# Substitutions in a nanobody modelled against a Bacillota acetyltransferase

Target, ribosomal-protein-alanine N-acetyltransferase from Bacillota (possibly a single domain): MRKSENSKLTQIICNACGRELKVEKEIIREGYFTADVRFGYFSRKDGMRHAFDLCEDCYDSWIGRFVIPVEEVPETELL

Starting nanobody: QVQLQESGGGLVQAGGSLRLSCAASGSISSYALRTWYRQAPGKQREWVATMSSKGRLHYASSVEGRFTLSRDNAKNTVYLQMNSLKPEDTAVYYCNLHDIFSSYWGQGTQVTVSS

Predicted starting complex, target first:
């Protein structure tokens, strides 16, 4: 969940645990996850958009229980 | 099943200190977070402090520098050391053990700070 003042980010709150994430000068200063999902024609939520934010700890608790683990690829991996 | 037991609340003068305890028992996820919330009369529950499963510590700005989390892994207990208490810290304090799938709450412990 996010709040802005004059189009400037002032607050981000984890939707799962309610913890405030660190924001300094409009920049989120810690790891986080953001979802922004538009539902299409085949969805029962067609025409709806869902958005939420998680702190990294809540994200880790989510993906850590996936039956199929997330794919992890180093960003600096060479061709 | 997880059970949480809070202790250490009470009445204290402004400027005083208390240490809250949150003991957990049962089958605990290796991803679970231990979090303190508080609720003052007529107000919404607010986040106070979080210890992640890896031991990372986070504090609400209203308590940072005054409150300190610690743990005793042998007792599966998280502590909240509350120093420099103010009347506005008066609330019921709740311990929570949470991952994104499950949430367990203690019964709450009253903290009252008199001027």
């Amino acid at each position: 969940m996010r709040k802005s003042e004059n189009s400037k980010l002032t607050q981000i709150i984890c939707n799962a645990c309610g913890r405030e994430l660190k924001v300094e000068k409009e920049i989120i200063r810690e790891g986080y996850f953001t979802a922004d999902v538009r539902f299409g024609y085949f969805s029962r939520k067609d025409g709806m958009r869902h958005a939420f934010d998680l702190c990294e700890d809540c994200y880790d608790s989510w993906i850590g229980r996936f039956v199929i683990p997330v794919e992890e690829v180093p960003e600096t991996e060479l061709l | 099943q997880v059970q949480l037991q809070e202790s250490g609340g009470g009445l204290v003068q402004a400027g005083g200190s208390l240490r809250l305890s949150c003991a957990a028992s049962g089958s605990i996820s290796s991803y679970a977070l231990r979090t303190w919330y508080r609720q003052a009369p007529g107000k919404q529950r607010e986040w106070v402090a979080t210890m992640s499963s890896k031991g990372r510590l986070h504090y609400a700005s209203s308590v940072e520098g005054r409150f300190t989390l610690s743990r005793d892994n042998a007792k599966n207990t998280v502590y909240l050391q509350m120093n420099s208490l103010k009347p506005e810290d008066t609330a019921v304090y709740y311990c929570n053990l949470h991952d994104i799938f499950s949430s367990y709450w203690g019964q709450g412990t009253q903290v009252t700070v008199s001027s």

The site combines a helical stretch of the target, from Asp57 to Arg65, with a loop from Ala16 to Glu20 and the strand residue Leu54. The nanobody's CDR3 meets Ala16, Cys17, Leu54, Ser61, Trp62 and Arg65. CDR1 lies against the helix, while the framework and CDR2 cover much of the loop.

No measurements underlie these structures or binding outcomes; all are predictions. Every substitution is in the binder, which is numbered sequentially without an antibody scheme. Each design is made from and compared with the baseline, the best design up to that point.

## Aspartate in place of Ser102

Ser102, in CDR3, only grazes the target's Arg65. Provided aspartate is present here, predicted binding stays about level, and the baseline is unchanged.

Asp102 forms a salt bridge with Arg65, but the binder's Tyr31 loses its packing against target Ser61 and Gly64. The gain and loss may cancel.

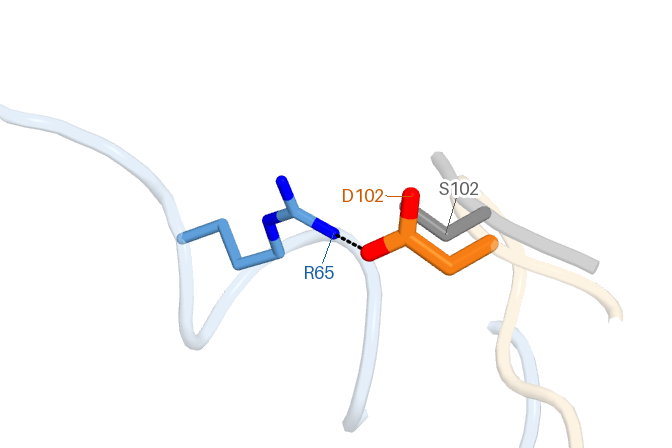
Aspartate (new, orange) in place of Ser102 (old, gray), beside target Arg65 (blue). Each close-up shows one of several predicted models, with close polar atoms joined by dashes; the text follows the consensus of the predictions, so the two can differ.

## Tyrosine in place of Asp99, methionine in place of Ile100

In CDR3, Asp99 forms a salt bridge with target Arg65. Ile100 packs against Ala16, Leu54 and Trp62, and its backbone hydrogen-bonds to target Ser61. With tyrosine and methionine at these positions, the binder likely ranks far below the baseline.

No reliable pose emerges. Removing the charge that pairs with Arg65 is a plausible cause, although the two substitutions cannot be separated.

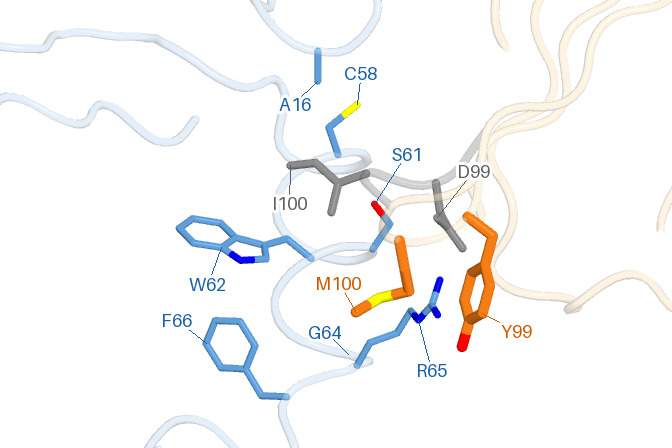
Tyr99 and Met100, laid onto the baseline pose near target Ala16, Ser61, Trp62 and Arg65.

## Glutamate in place of His58, tyrosine in place of Asp99

His58, in CDR2, rests against and hydrogen-bonds to target Arg19, while Asp99 pairs with Arg65. Consider glutamate and tyrosine in their places. Relative to the baseline, predicted affinity is sharply lowered.

The binder again has no dependable placement. Glutamate could in principle pair with Arg19, but it does not rescue a design that alters the partners of both arginines.

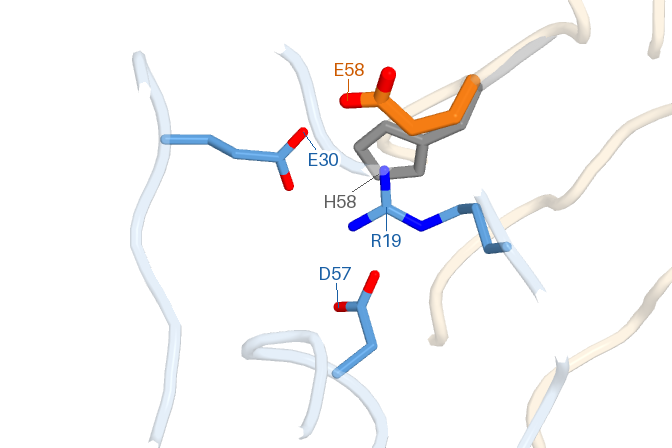
Glu58, laid onto the baseline pose near target Arg19, Glu30 and Asp57.

## Glycine in place of both His58 and Ser102

His58 engages target Arg19, and Ser102 brushes Arg65. Swapping in two glycines is expected to leave a much weaker binder.

Neither glycine keeps a stable contact, and the binder's Ile100 loses target Ala16. The missing histidine ring may be responsible, as may added backbone flexibility.

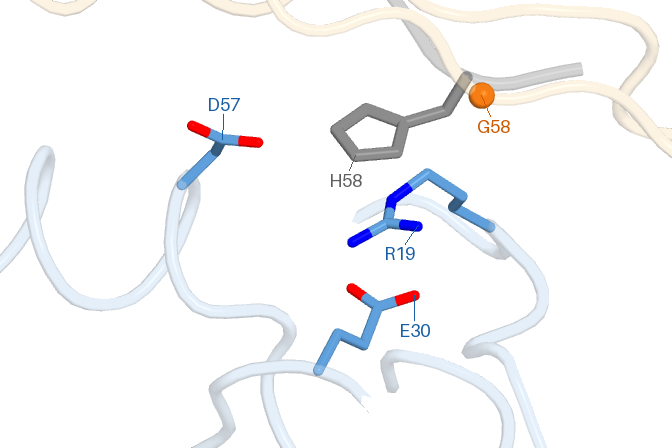
Gly58 with target Arg19, Glu30 and Asp57.

## Valine in place of His58

The binder is changed only by valine at position 58, where histidine packs and hydrogen-bonds with target Arg19. What follows for predicted binding is severe impairment.

The model finds no convincing pose. This single substitution shows that the position matters, probably because a short, branched side chain cannot offer arginine a flat face to lie against.

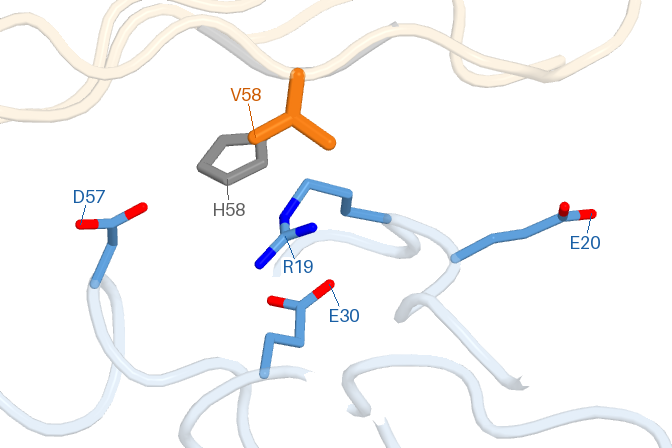
Val58, laid onto the baseline pose near target Arg19, Glu20, Glu30 and Asp57.

## Phenylalanine in place of Ile100, aspartate in place of Ser102

Ile100 sits against target Ala16, Leu54 and Trp62, and Ser102 lies at the edge of Arg65. The paired substitution enhances predicted affinity, and this design becomes the baseline.

Phe100 keeps the isoleucine's contacts, including the backbone hydrogen bond, and adds packing against target Ser61. Asp102 forms a salt bridge with Arg65. Since aspartate alone makes little difference, the gain probably comes from the larger ring filling this mostly nonpolar pocket, perhaps with help from the salt bridge.

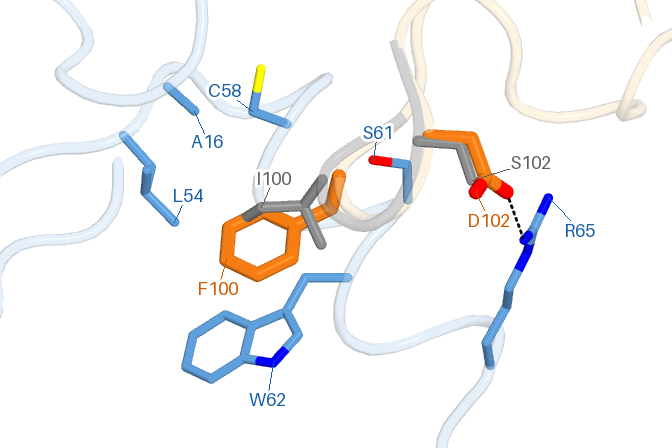
Phe100 and Asp102 with target Ala16, Leu54, Ser61, Trp62 and Arg65.

## Aspartate in place of His98, leucine in place of Asp99

His98, in CDR3, packs against target Cys17, and Asp99 pairs with Arg65. Provided aspartate and leucine replace them, the binder's modelled hold loosens greatly, and neither is kept.

There is no trustworthy pose. Moving the negative charge back by one residue does not appear to compensate for its removal from position 99, though losing His98 may also contribute.

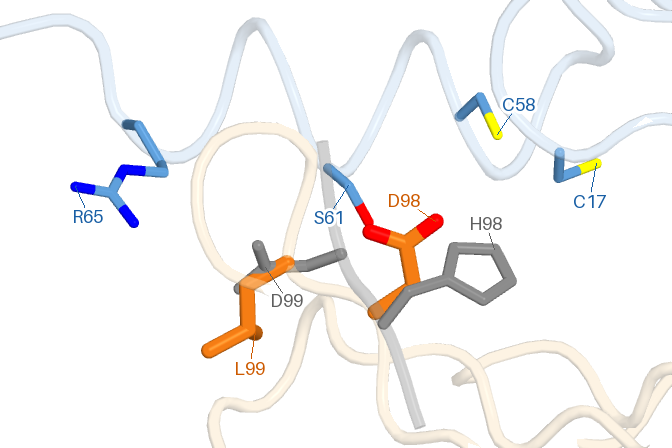
Asp98 and Leu99 with target Cys17, Cys58, Ser61 and Arg65.

## Asparagine in place of Phe101

Phe101, in CDR3, lies against target Trp62 and Arg65. With asparagine here, the design likely ranks far below the baseline as a binder.

Asn101 reaches Arg65 but not Trp62, and the neighbouring Phe100 loses both its packing and its hydrogen bond with target Ser61. Contacts gained by the binder's Tyr31 and Ser52 do not compensate. An aromatic ring at 101 seems to cover Trp62 and help seat CDR3.

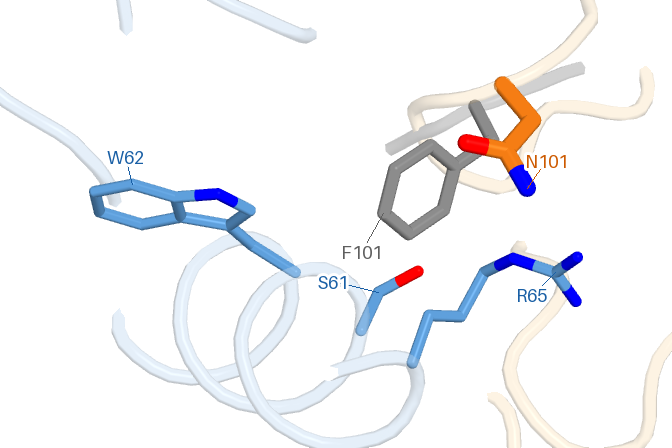
Asn101 with target Ser61, Trp62 and Arg65.

## Tryptophan in place of Ser29

Ser29, in CDR1, makes only glancing contact with target Arg65. Consider tryptophan at this position. Computed affinity is raised, and Trp29 joins the baseline.

The tryptophan has no persistent contact with the target, although the binder's Asp99 now packs against target Ser61. An indirect effect on loop shape is possible, but the contacts do not explain the gain.

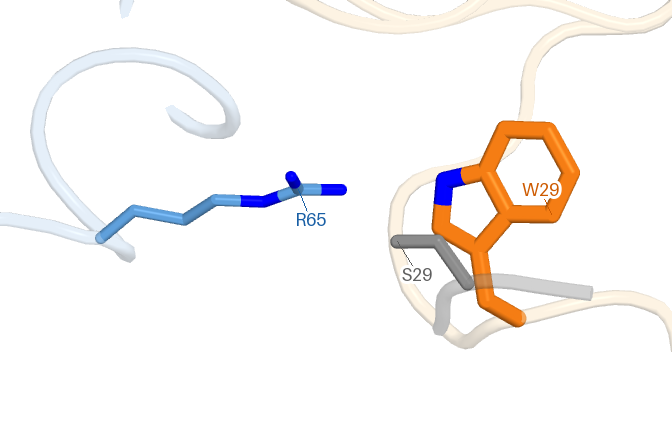
Trp29 with target Arg65.

## Alanine in place of Asp99

Asp99 packs against target Ser61 and forms a salt bridge with Arg65. Swapping in alanine is predicted to leave a far weaker binder, so aspartate stays.

Ala99 scarcely reaches either residue. The binder's Tyr31 loses target Asp60 and Ser61, and the framework's own Ser61 loses a backbone hydrogen bond to target Glu20. New contacts, including a salt bridge from binder Arg56 to target Asp57, do not make up the deficit. This isolated change suggests that Asp99 anchors the pose.

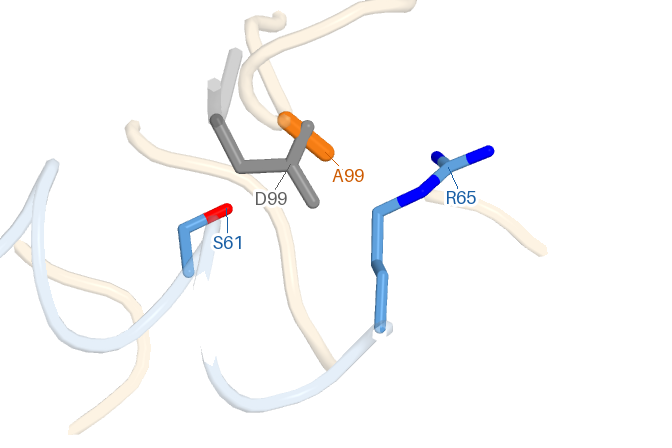
Ala99 with target Ser61 and Arg65.

## Leucine in place of Tyr31, tyrosine in place of Phe101

Tyr31, in CDR1, covers target Asp60, Ser61 and Gly64, while Phe101 touches Trp62 and Arg65. The binder is changed by leucine and tyrosine at these positions. Essentially no net effect on binding is predicted, and the baseline stands.

Tyr101 keeps the phenylalanine's contacts, adds target Ser61 and hydrogen-bonds to the backbone of Trp62. Leu31 makes no lasting contact, and the framework hydrogen bond to target Glu20 disappears. Gains and losses may offset each other.

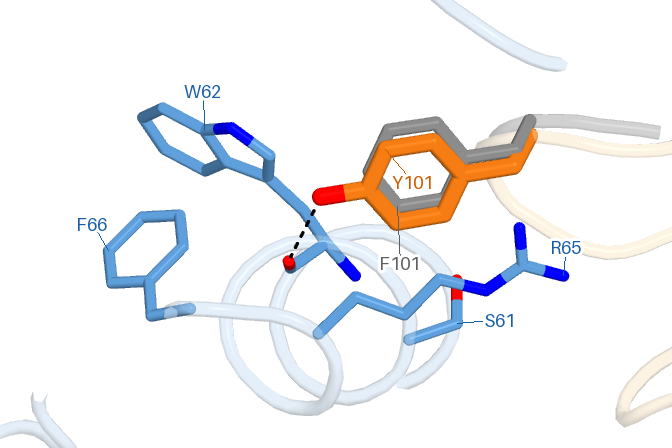
Tyr101 with target Ser61, Trp62, Arg65 and Phe66.

## Aspartate in place of Tyr31, lysine in place of Asp99

Tyr31 lies along the target helix, and Asp99 contacts its Ser61 and Arg65. This pair of substitutions greatly reduces predicted affinity.

No credible pose results. Lysine would bring a positive charge toward Arg65, and aspartate a negative one toward target Asp60, so either could be repelled.

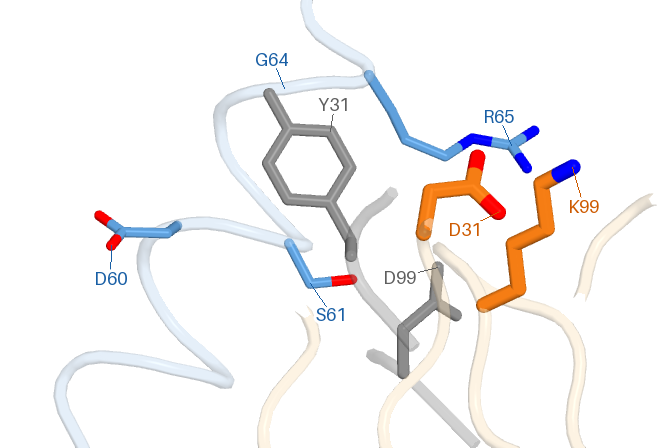
Asp31 and Lys99 with target Asp60, Ser61, Gly64 and Arg65.

## Methionine in place of Leu33, tyrosine in place of Phe101

Leu33, in CDR1, packs against target Asp57, and Phe101 against Trp62 and Arg65. Provided methionine and tyrosine are both present, the predicted hold tightens, and both enter the baseline.

The longer Met33 reaches target Cys58 as well as Asp57. Tyr101 again adds target Ser61 and the hydrogen bond to Trp62, now with Tyr31 intact. Either substitution, or both, could supply the gain.

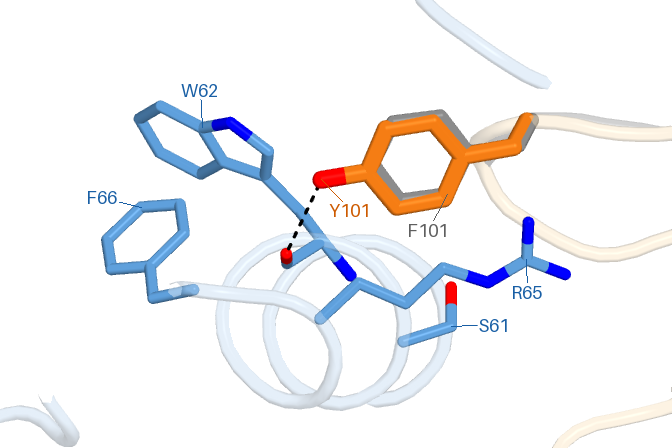
Tyr101 beside target Ser61, Trp62, Arg65 and Phe66.

## Valine in place of Tyr31, tyrosine in place of Phe100

Tyr31 covers target Asp60, Ser61 and Gly64. Phe100 occupies the pocket formed by target Ala16, Leu54, Cys58, Ser61 and Trp62. With valine and tyrosine, the binder likely ranks far below the baseline, which is retained.

Tyr100 preserves the phenylalanine's contacts, but Val31 has no consistent contact and the framework hydrogen bond to target Glu20 is lost. Poorer coverage of the helix could be the cause, as could a hydroxyl in a largely nonpolar pocket.

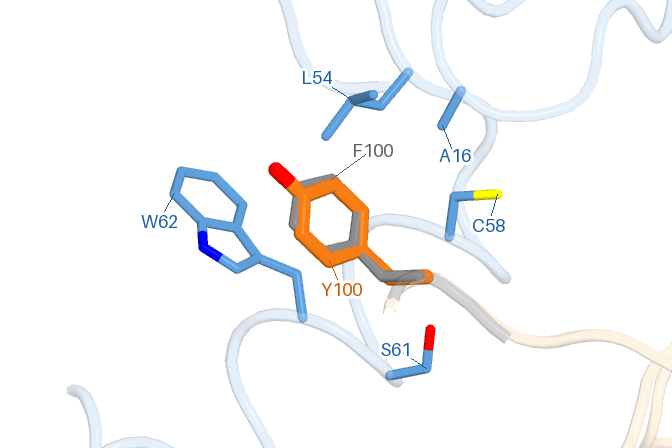
Tyr100 with target Ala16, Leu54, Cys58, Ser61 and Trp62.

## Glutamine in place of both His58 and Tyr101

His58 engages target Arg19, and Tyr101 spans target Ser61, Trp62 and Arg65. Consider glutamine at both positions. Predicted affinity falls steeply.

Gln58 packs against Arg19 without a hydrogen bond. Gln101 packs and hydrogen-bonds with Arg65 but loses Ser61 and Trp62. Binder Arg56 gains a salt bridge to target Asp57, yet polar contacts appear to be poor replacements for the two rings.

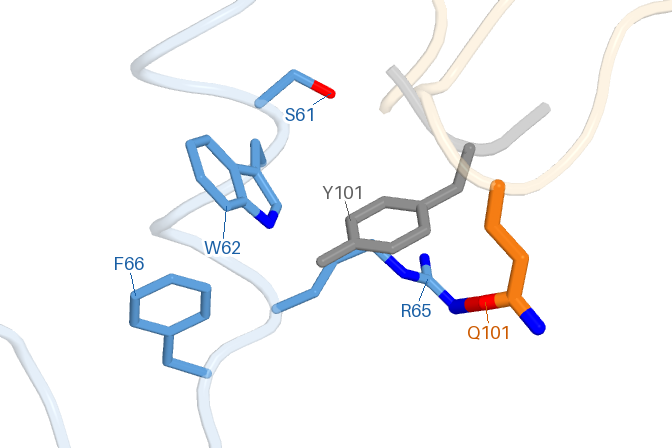
Gln101 with target Ser61, Trp62, Arg65 and Phe66.

## Tyrosine in place of His58, phenylalanine in place of Tyr101

His58 hydrogen-bonds to target Arg19, and Tyr101 to the backbone of Trp62, each also packing against its partner. Swapping in tyrosine and phenylalanine is expected to leave an about equally good binder, so the baseline remains.

Both hydrogen bonds disappear, along with the contact from position 101 to target Ser61. Tyr58 still packs against Arg19, and Phe101 against Trp62 and Arg65. The rings therefore seem to matter more than their hydrogen bonds.

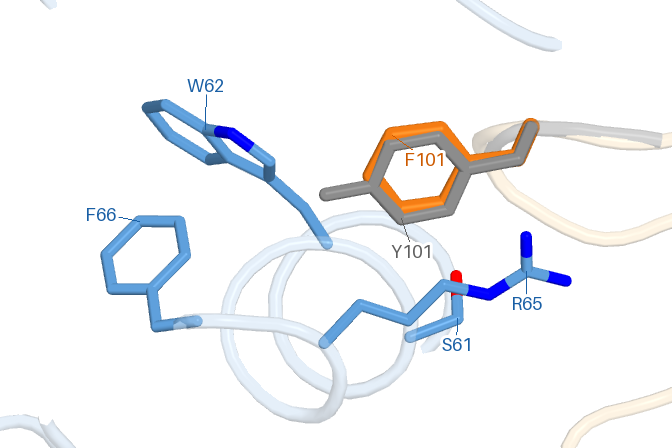
Phe101 with target Ser61, Trp62, Arg65 and Phe66.

## The resulting design and what the target favors

The best design overall carries Trp29, Met33, Phe100, Tyr101 and Asp102. It is predicted to bind far better than the starting nanobody, with a confidently modelled interface.

Final sequence: QVQLQESGGGLVQAGGSLRLSCAASGSIWSYAMRTWYRQAPGKQREWVATMSSKGRLHYASSVEGRFTLSRDNAKNTVYLQMNSLKPEDTAVYYCNLHDFYDSYWGQGTQVTVSS

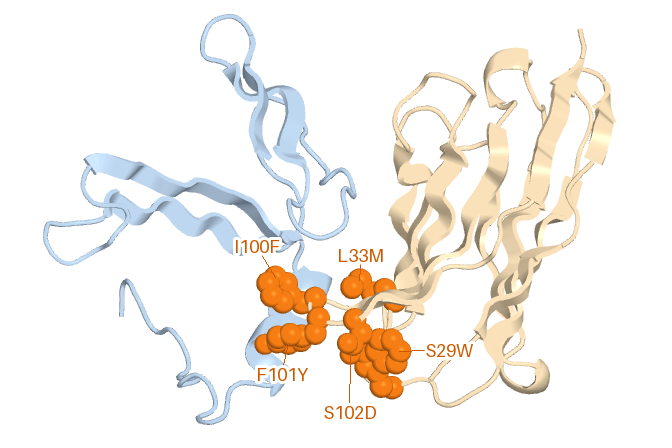
The whole final complex, with the target pale blue, the binder pale orange and side chains that differ from the start as orange spheres.

The predictions favor a CDR3 with aspartate at 99 facing target Arg65, phenylalanine at 100 in the pocket between Ala16, Leu54 and Trp62, and tyrosine or phenylalanine at 101 across Trp62 and Arg65. At binder position 58 they favor a ring, histidine or tyrosine, against target Arg19. The framework's Tyr37 and Trp47 also contact that loop, but are not varied.

Tyr31 covers the helix better than its smaller replacements, although it is never changed alone. Met33 and Asp102 add contacts without a demonstrated individual benefit, and Trp29 helps for unclear reasons. The modelled results argue against neutral or positive residues at 99 and non-aromatic residues at 58 and 101, even when new polar contacts form elsewhere.